The target was an eL8/eL30/eS12/Gadd45 domain-containing ribosomal protein from unclassified Candidatus Altiarchaeales, possibly represented here by a single domain: MKKLTKNLDIMLKTGEALMGSNSVMKRLLTGKAKLVLFTENCPDDIKERVVYYSRLAKTPCHEIKASSLELGSMCKTQYPVSVMAIINQGDSEITELFK

The starting binder was an antibody Fv: VH: QVQLQQSDAELVKPGASVKISCKASGYTSTKKKMHWVKQKPEQGLEWIGYILIKFGLPKYNEKFKGKATLTADKSSSTAYMQLNSLTSEDSAVYFCKMEDDPYWGQGTTLTVSS VL: DIVMTQSQKFMSTSLGNRVSVTCKASQNVDNYLAWFQQKPGQSPKTLIYSATKRYSGVPDRFTGSGSGTDFTLTINNVQSEDLAEYFCQQDDISYWTFGGGTKLEIK

Every structure and outcome below came from computation, and none was checked by experiment. Binder residues carry the prefix H: or L: and are numbered sequentially along the heavy or light chain; target residues have no prefix.

In the starting model, CDR-H2 lay across a patch formed by strand residues Phe38, Cys61 and Glu63 and a helix bearing Asp44, Lys47, Glu48, Val51 and Arg55. Nearby, Glu40 and Glu63 paired with a lysine from CDR-H1, while Lys65 met acidic residues from both CDR3 loops. The light chain also covered the N-terminus, Met1 to Lys3, and reached Leu97. This design served as the first lead.

The CDR-H2 mutation H:L57Y was predicted to be strongly deleterious. H:Leu57 had nestled against Phe38, Val51 and Cys61, whereas the tyrosine variant could not be placed reliably on the target. A rigid phenol ring was probably too bulky for this hydrophobic recess.

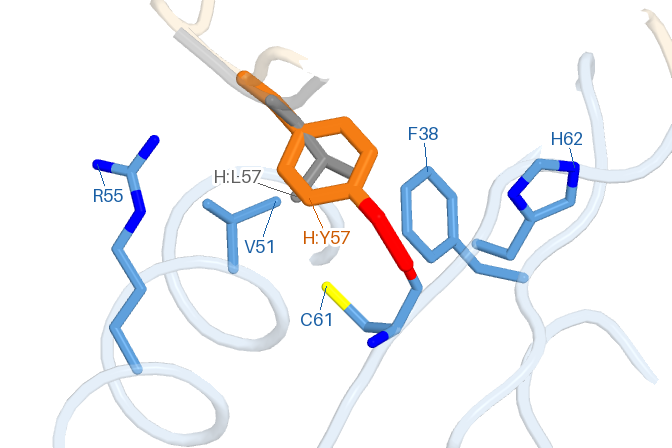
H:L57Y is shown with Phe38, Val51, Arg55, Cys61 and His62, with the old side chain gray, the new one orange and target residues blue. Only one of the repeated predictions is pictured each time, with dashes for its possible hydrogen bonds; the text counts only contacts that most of the models share.

In CDR-L3, L:I93T ranked level with the current lead and was not kept. The isoleucine had rested against Leu97; the smaller, more polar threonine only grazed Met1 and Lys65. L:Asp91 gained a backbone hydrogen bond with Lys65, while heavy-chain packing at Phe38, His62 and Glu63 thinned. Either these changes offset one another or the Leu97 contact was worth little.

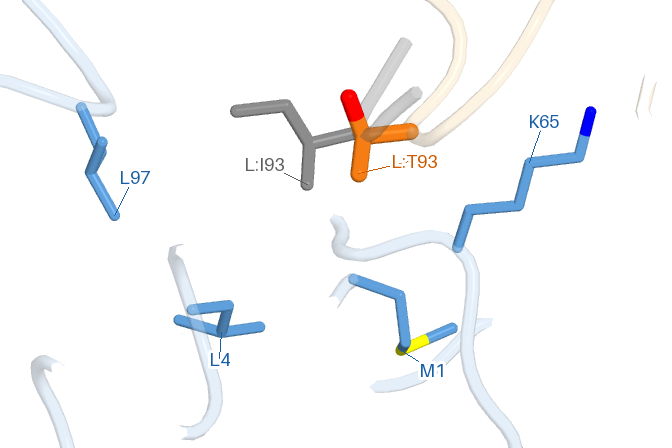
L:I93T is shown beside Met1, Leu4, Lys65 and Leu97.

H:K33N, in CDR-H1, scored far below the current lead. The lysine had formed salt bridges with Glu40 and Glu63, and with asparagine no dependable binding mode emerged. A short, neutral amide presumably lacked both the reach and the charge to serve this acidic pair.

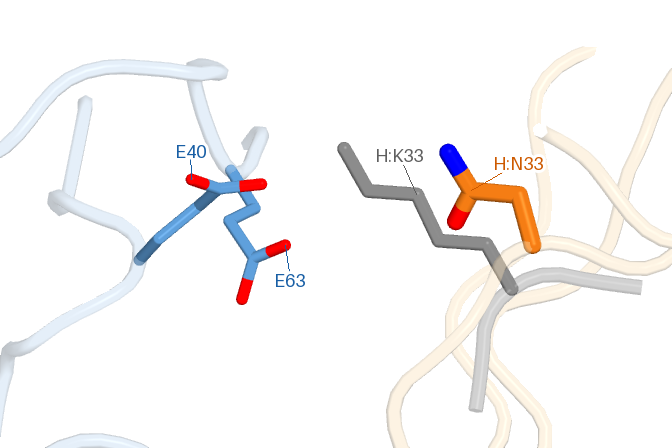
H:K33N is shown with Glu40 and Glu63.

The CDR-L3 mutation L:D92L was predicted to be neutral. The aspartate's hydrogen bond to the Met1 backbone disappeared, leaving leucine in marginal contact with Met1 and Lys65, and H:Tyr50 came to rest against His62. The hydrogen bond appeared dispensable, but losing it brought no advantage, so aspartate stayed.

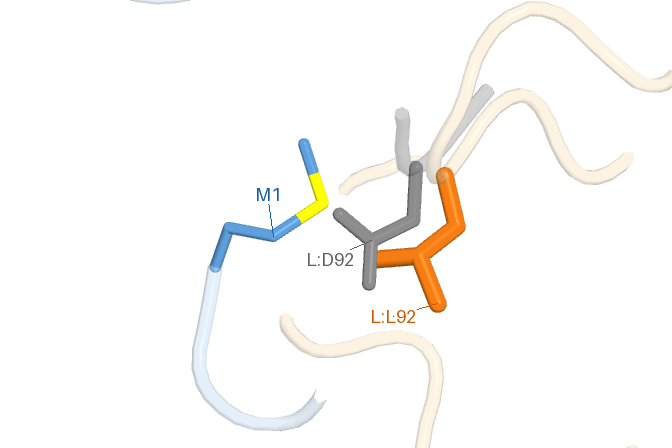
L:D92L is shown next to Met1.

The same substitution in CDR-L1, L:D30L, gave a poorer predicted binder. L:Asp30 had formed a salt bridge with Lys2, which leucine merely brushed. The hydrogen bond from L:Asp92 to Met1 and some packing at Glu63 and Lys65 also went, although L:Ile93 reached Phe98. A nonpolar side chain seemed ill suited to the charged N-terminal segment.

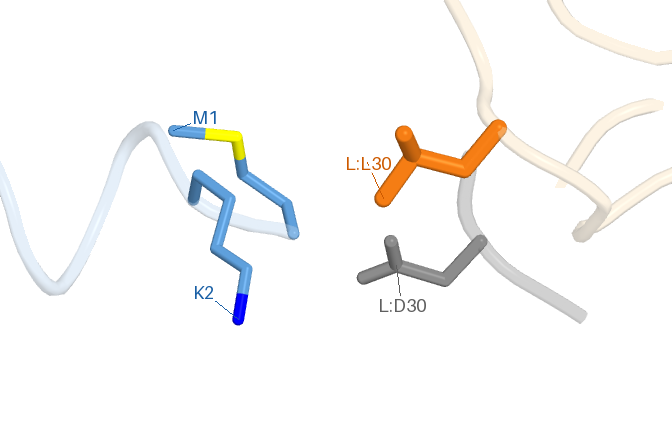
L:D30L is shown with Met1 and Lys2.

H:K33R ranked higher and became the current lead. Arginine preserved the salt bridges to Glu40 and Glu63 and leaned against Lys65 instead of Glu63, while L:Tyr32 lost its contact with Lys65. Approaching that lysine brought like charges together, but the broad guanidinium group may have engaged the glutamates well enough to outweigh this. Together with the asparagine result, this suggested a need for a long, cationic side chain.

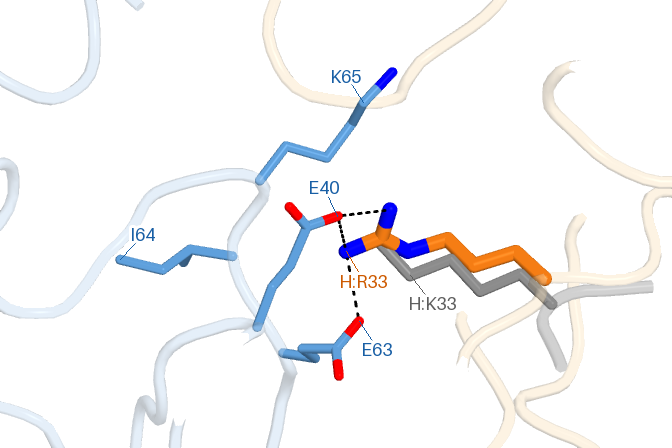
H:K33R is shown among Glu40, Glu63, Ile64 and Lys65.

L:D92E scored on a par with the new lead and was set aside. The longer acid exchanged the Met1 backbone hydrogen bond for packing and a salt bridge with Lys3, and H:Arg33 gained a hydrogen bond to the Glu63 backbone. With aspartate, leucine and glutamate all faring alike, this position appeared permissive, and an extra ion pair did not guarantee progress.

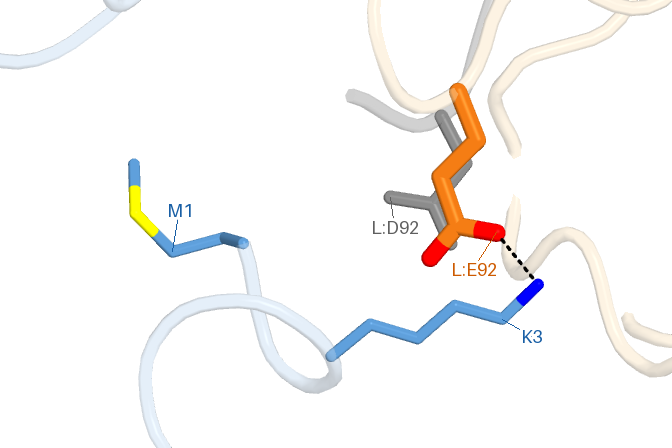
L:D92E is shown with Met1 and Lys3.

In CDR-H2, H:L52W was a much poorer predicted binder. The leucine had lain against Glu63, and in the starting model against Phe38 too. Tryptophan yielded no credible complex, possibly because the indole could not fit between the loop and the target's strands.

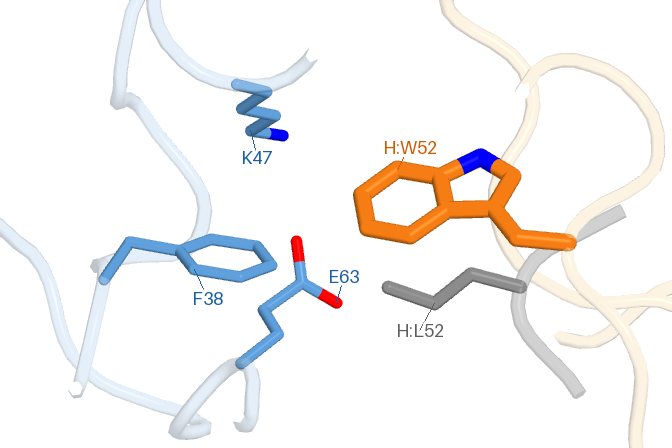
H:L52W is shown near Phe38, Lys47 and Glu63.

H:K31V, in CDR-H1, left the ranking essentially unchanged and was not adopted. The lysine had only skirted Asp44, and valine made no persistent contact with the target. Unlike the charge at H:33, this peripheral one seemed to contribute little.

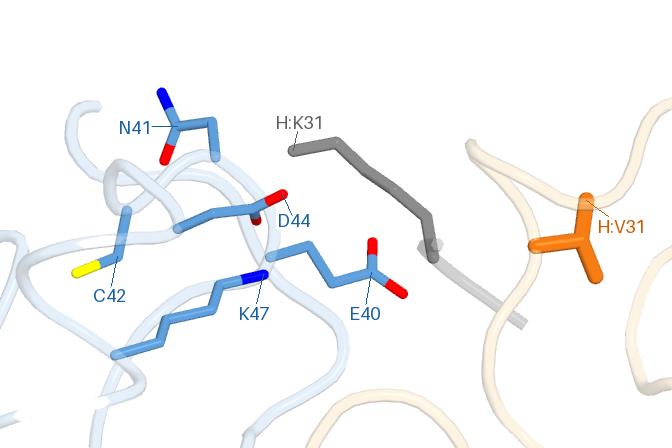
H:K31V is shown with Glu40, Asn41, Cys42, Asp44 and Lys47.

H:G56E in CDR-H2 and L:D30E in CDR-L1, introduced together, were predicted to be beneficial, and both were carried forward. H:Glu56 kept the main-chain hydrogen bond that glycine had made to Arg55, adding a negative charge in that region without forming a salt bridge. L:Glu30 replaced the aspartate's salt bridge to Lys2 with packing against that residue and a hydrogen bond to its backbone. Unlike leucine, glutamate could still make polar contacts there. Neither mutation was tested alone, so the gain could not be assigned to either.

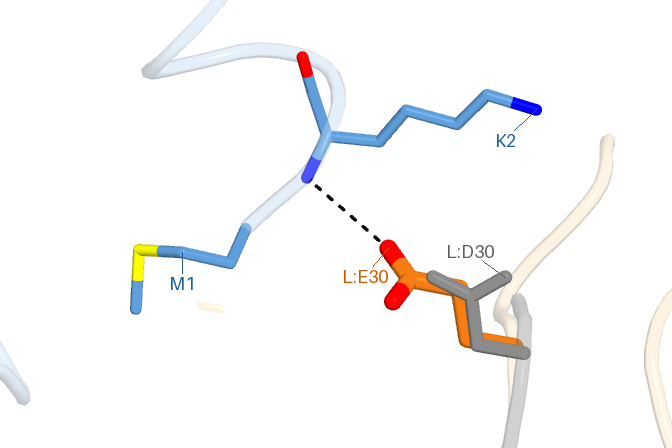
L:D30E, one of the paired mutations, is shown with Met1 and Lys2.

H:F55I, in CDR-H2, ranked lower than the current lead. The phenylalanine had spread across Asp44, Lys47 and Glu48, with its main chain hydrogen-bonded to Arg55. Isoleucine retained Lys47 and Glu48 and reached Phe38, but lost Asp44 and the hydrogen bond. A new salt bridge from H:Lys74 to Glu48 and a bond from H:Arg33 to the Glu63 backbone did not compensate. A flat ring probably covered this helical face better than a branched chain.

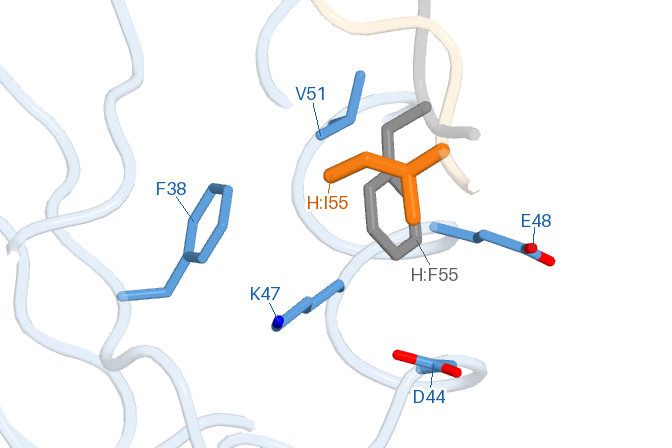
H:F55I is shown with Phe38, Asp44, Lys47, Glu48 and Val51.

H:L57A scored well below the current lead. Alanine still touched Val51 but no longer reached Phe38 or Cys61, and the loss was large even though H:Arg33 bonded to the Glu63 backbone. The recess that had seemed too small for tyrosine was apparently left underfilled by a methyl group.

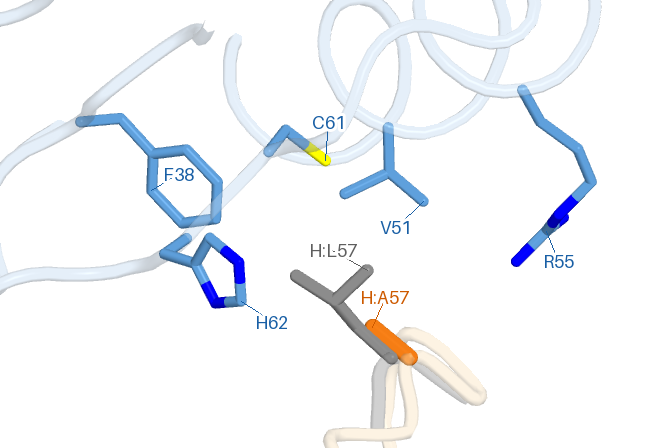
H:L57A is shown with Phe38, Val51, Arg55, Cys61 and His62.

H:L52R was predicted to be severely deleterious. As with tryptophan, the leucine's contact with Glu63 gave way to a complex too uncertain to interpret. Arginine might have been expected to pair with that glutamate, but both replacements were larger than leucine, which pointed to limited room. Repulsion from Lys47 or H:Arg33 may have added to the cost.

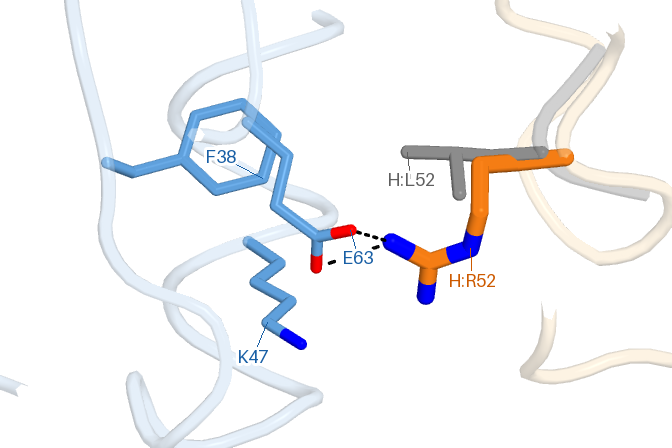
H:L52R is shown near Phe38, Lys47 and Glu63.

L:I93L was a better predicted binder and took over as the current lead. In the preceding lead, isoleucine had made only glancing contact with Met1, Leu97 and Phe98; leucine settled against Met1 and Leu4. Moving the branch one carbon outward plausibly let it meet a nonpolar surface that neither isoleucine nor threonine had engaged well. The bond from H:Arg33 to the Glu63 backbone also appeared, but having occurred in neutral and deleterious variants, it was a weak explanation for the gain.

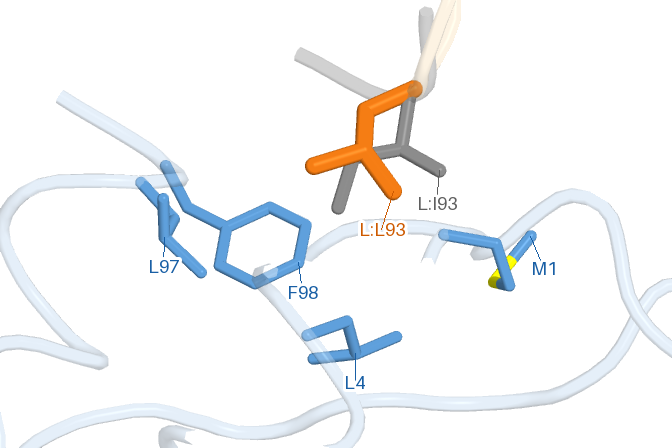
L:I93L is shown with Met1, Leu4, Leu97 and Phe98.

H:L57E ranked far lower than the current lead. Glutamate kept the Val51 contact and formed a salt bridge with Arg55, but gave up Phe38 and Cys61. The binder shifted on the target, and L:Leu93 lost its hold on Met1 and Leu4. An ion pair evidently could not replace hydrophobic filling here, and the disturbance extended to the other chain.

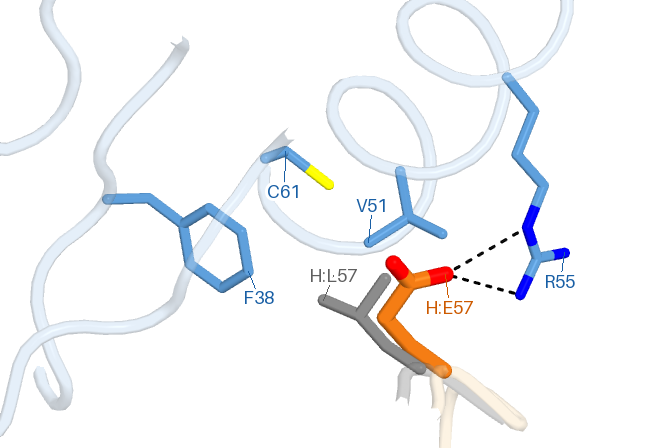
H:L57E is shown with Phe38, Val51, Arg55 and Cys61.

In CDR-L3, L:S94I was predicted to be deleterious. Serine had lain at the fringe of Lys65, whereas isoleucine made a nonpolar contact with Leu97. That seemingly favorable exchange did not explain the decline.

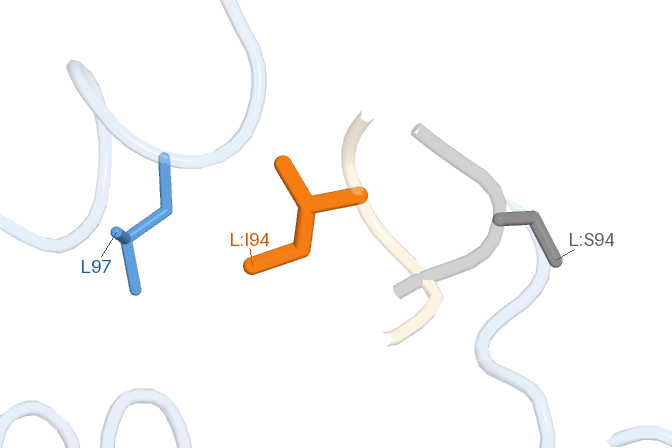
L:S94I is shown beside Leu97, with the old binder superimposed on the new pose.

H:F55I, repeated in the lead that now carried L:Leu93, scored far below it. Isoleucine again gained Phe38 at the expense of Asp44 and the main-chain bond to Arg55. This time H:Glu56 also lost its bond to Arg55, and L:Leu93 parted from Met1. Packing of H:Lys54 against Asp44 and salt bridges from H:Lys74 to Glu48 and L:Asp92 to Lys3 did not rescue the variant. The aromatic ring may have helped hold the loop in position against the helix.

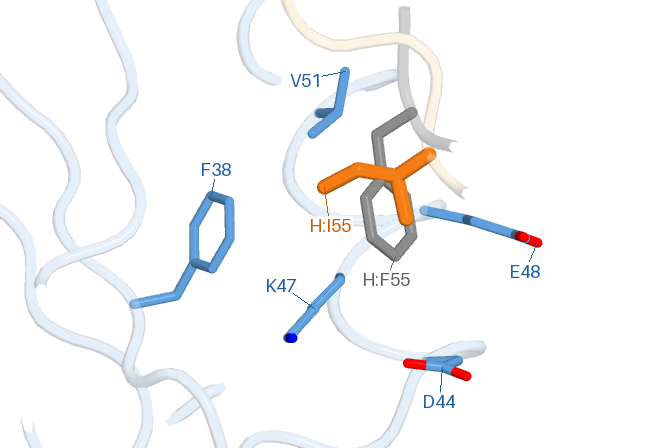
H:F55I is shown in the updated lead with Phe38, Asp44, Lys47, Glu48 and Val51.

The CDR-L1 mutation L:L33F was predicted to be neutral and was not retained. Neither leucine nor phenylalanine made lasting contact with the target, so the added bulk was apparently absorbed away from the interface.

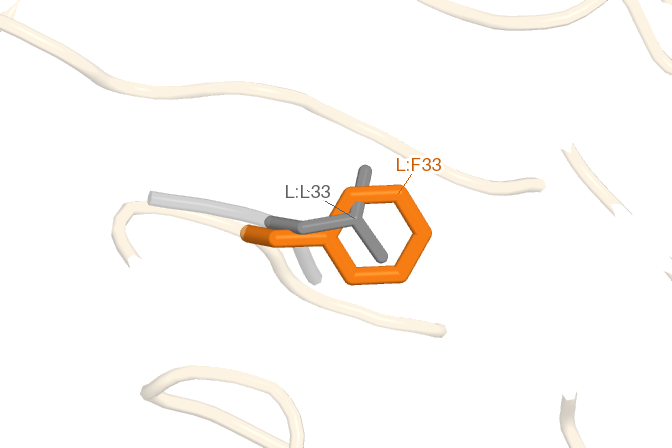
L:L33F is shown with no target residue close enough to be drawn.

The best design combined H:K33R, H:G56E, L:D30E and L:I93L. It ranked far higher than the starting Fv, and its interface was predicted with confidence: VH: QVQLQQSDAELVKPGASVKISCKASGYTSTKKRMHWVKQKPEQGLEWIGYILIKFELPKYNEKFKGKATLTADKSSSTAYMQLNSLTSEDSAVYFCKMEDDPYWGQGTTLTVSS VL: DIVMTQSQKFMSTSLGNRVSVTCKASQNVENYLAWFQQKPGQSPKTLIYSATKRYSGVPDRFTGSGSGTDFTLTINNVQSEDLAEYFCQQDDLSYWTFGGGTKLEIK

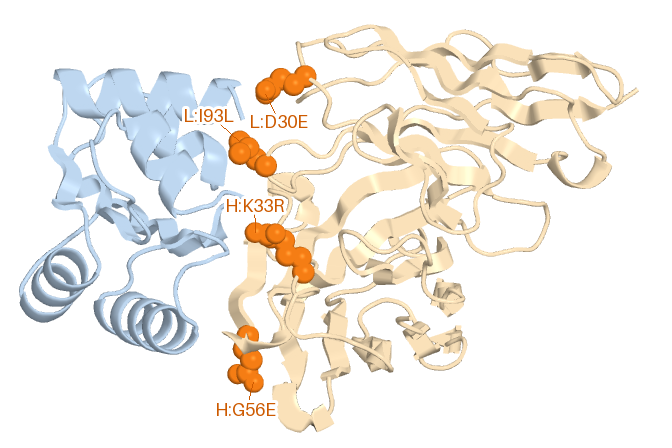
The final complex is shown with the target pale blue, the binder pale orange and the side chains that differ from the start as orange spheres.

On this target, the predictions favored a closely fitted CDR-H2: leucine at H:57 to fill the recess of Phe38, Val51 and Cys61, leucine at H:52 against Glu63, and an aromatic ring at H:55 across Asp44, Lys47 and Glu48, with main-chain hydrogen bonds to Arg55. Beside it they favored a long cation at H:33, preferably arginine, for Glu40 and Glu63. The best model also paired H:Lys54 with Asp44, and H:Glu99 and H:Asp100 with Lys65, although these positions were never varied. At the N-terminus, the preference was for leucine at L:93 against Met1 and Leu4 and an acidic residue at L:30 near Lys2, with glutamate there and at H:56 supported only as a pair. H:31, L:33 and L:92 tolerated the substitutions tried.

The predictions argued against enlarging H:52, shrinking, enlarging or charging H:57, replacing the H:55 ring with isoleucine, placing a short neutral residue at H:33, and introducing leucine at L:30 or isoleucine at L:94. New salt bridges did not make up for a poorer fit in CDR-H2.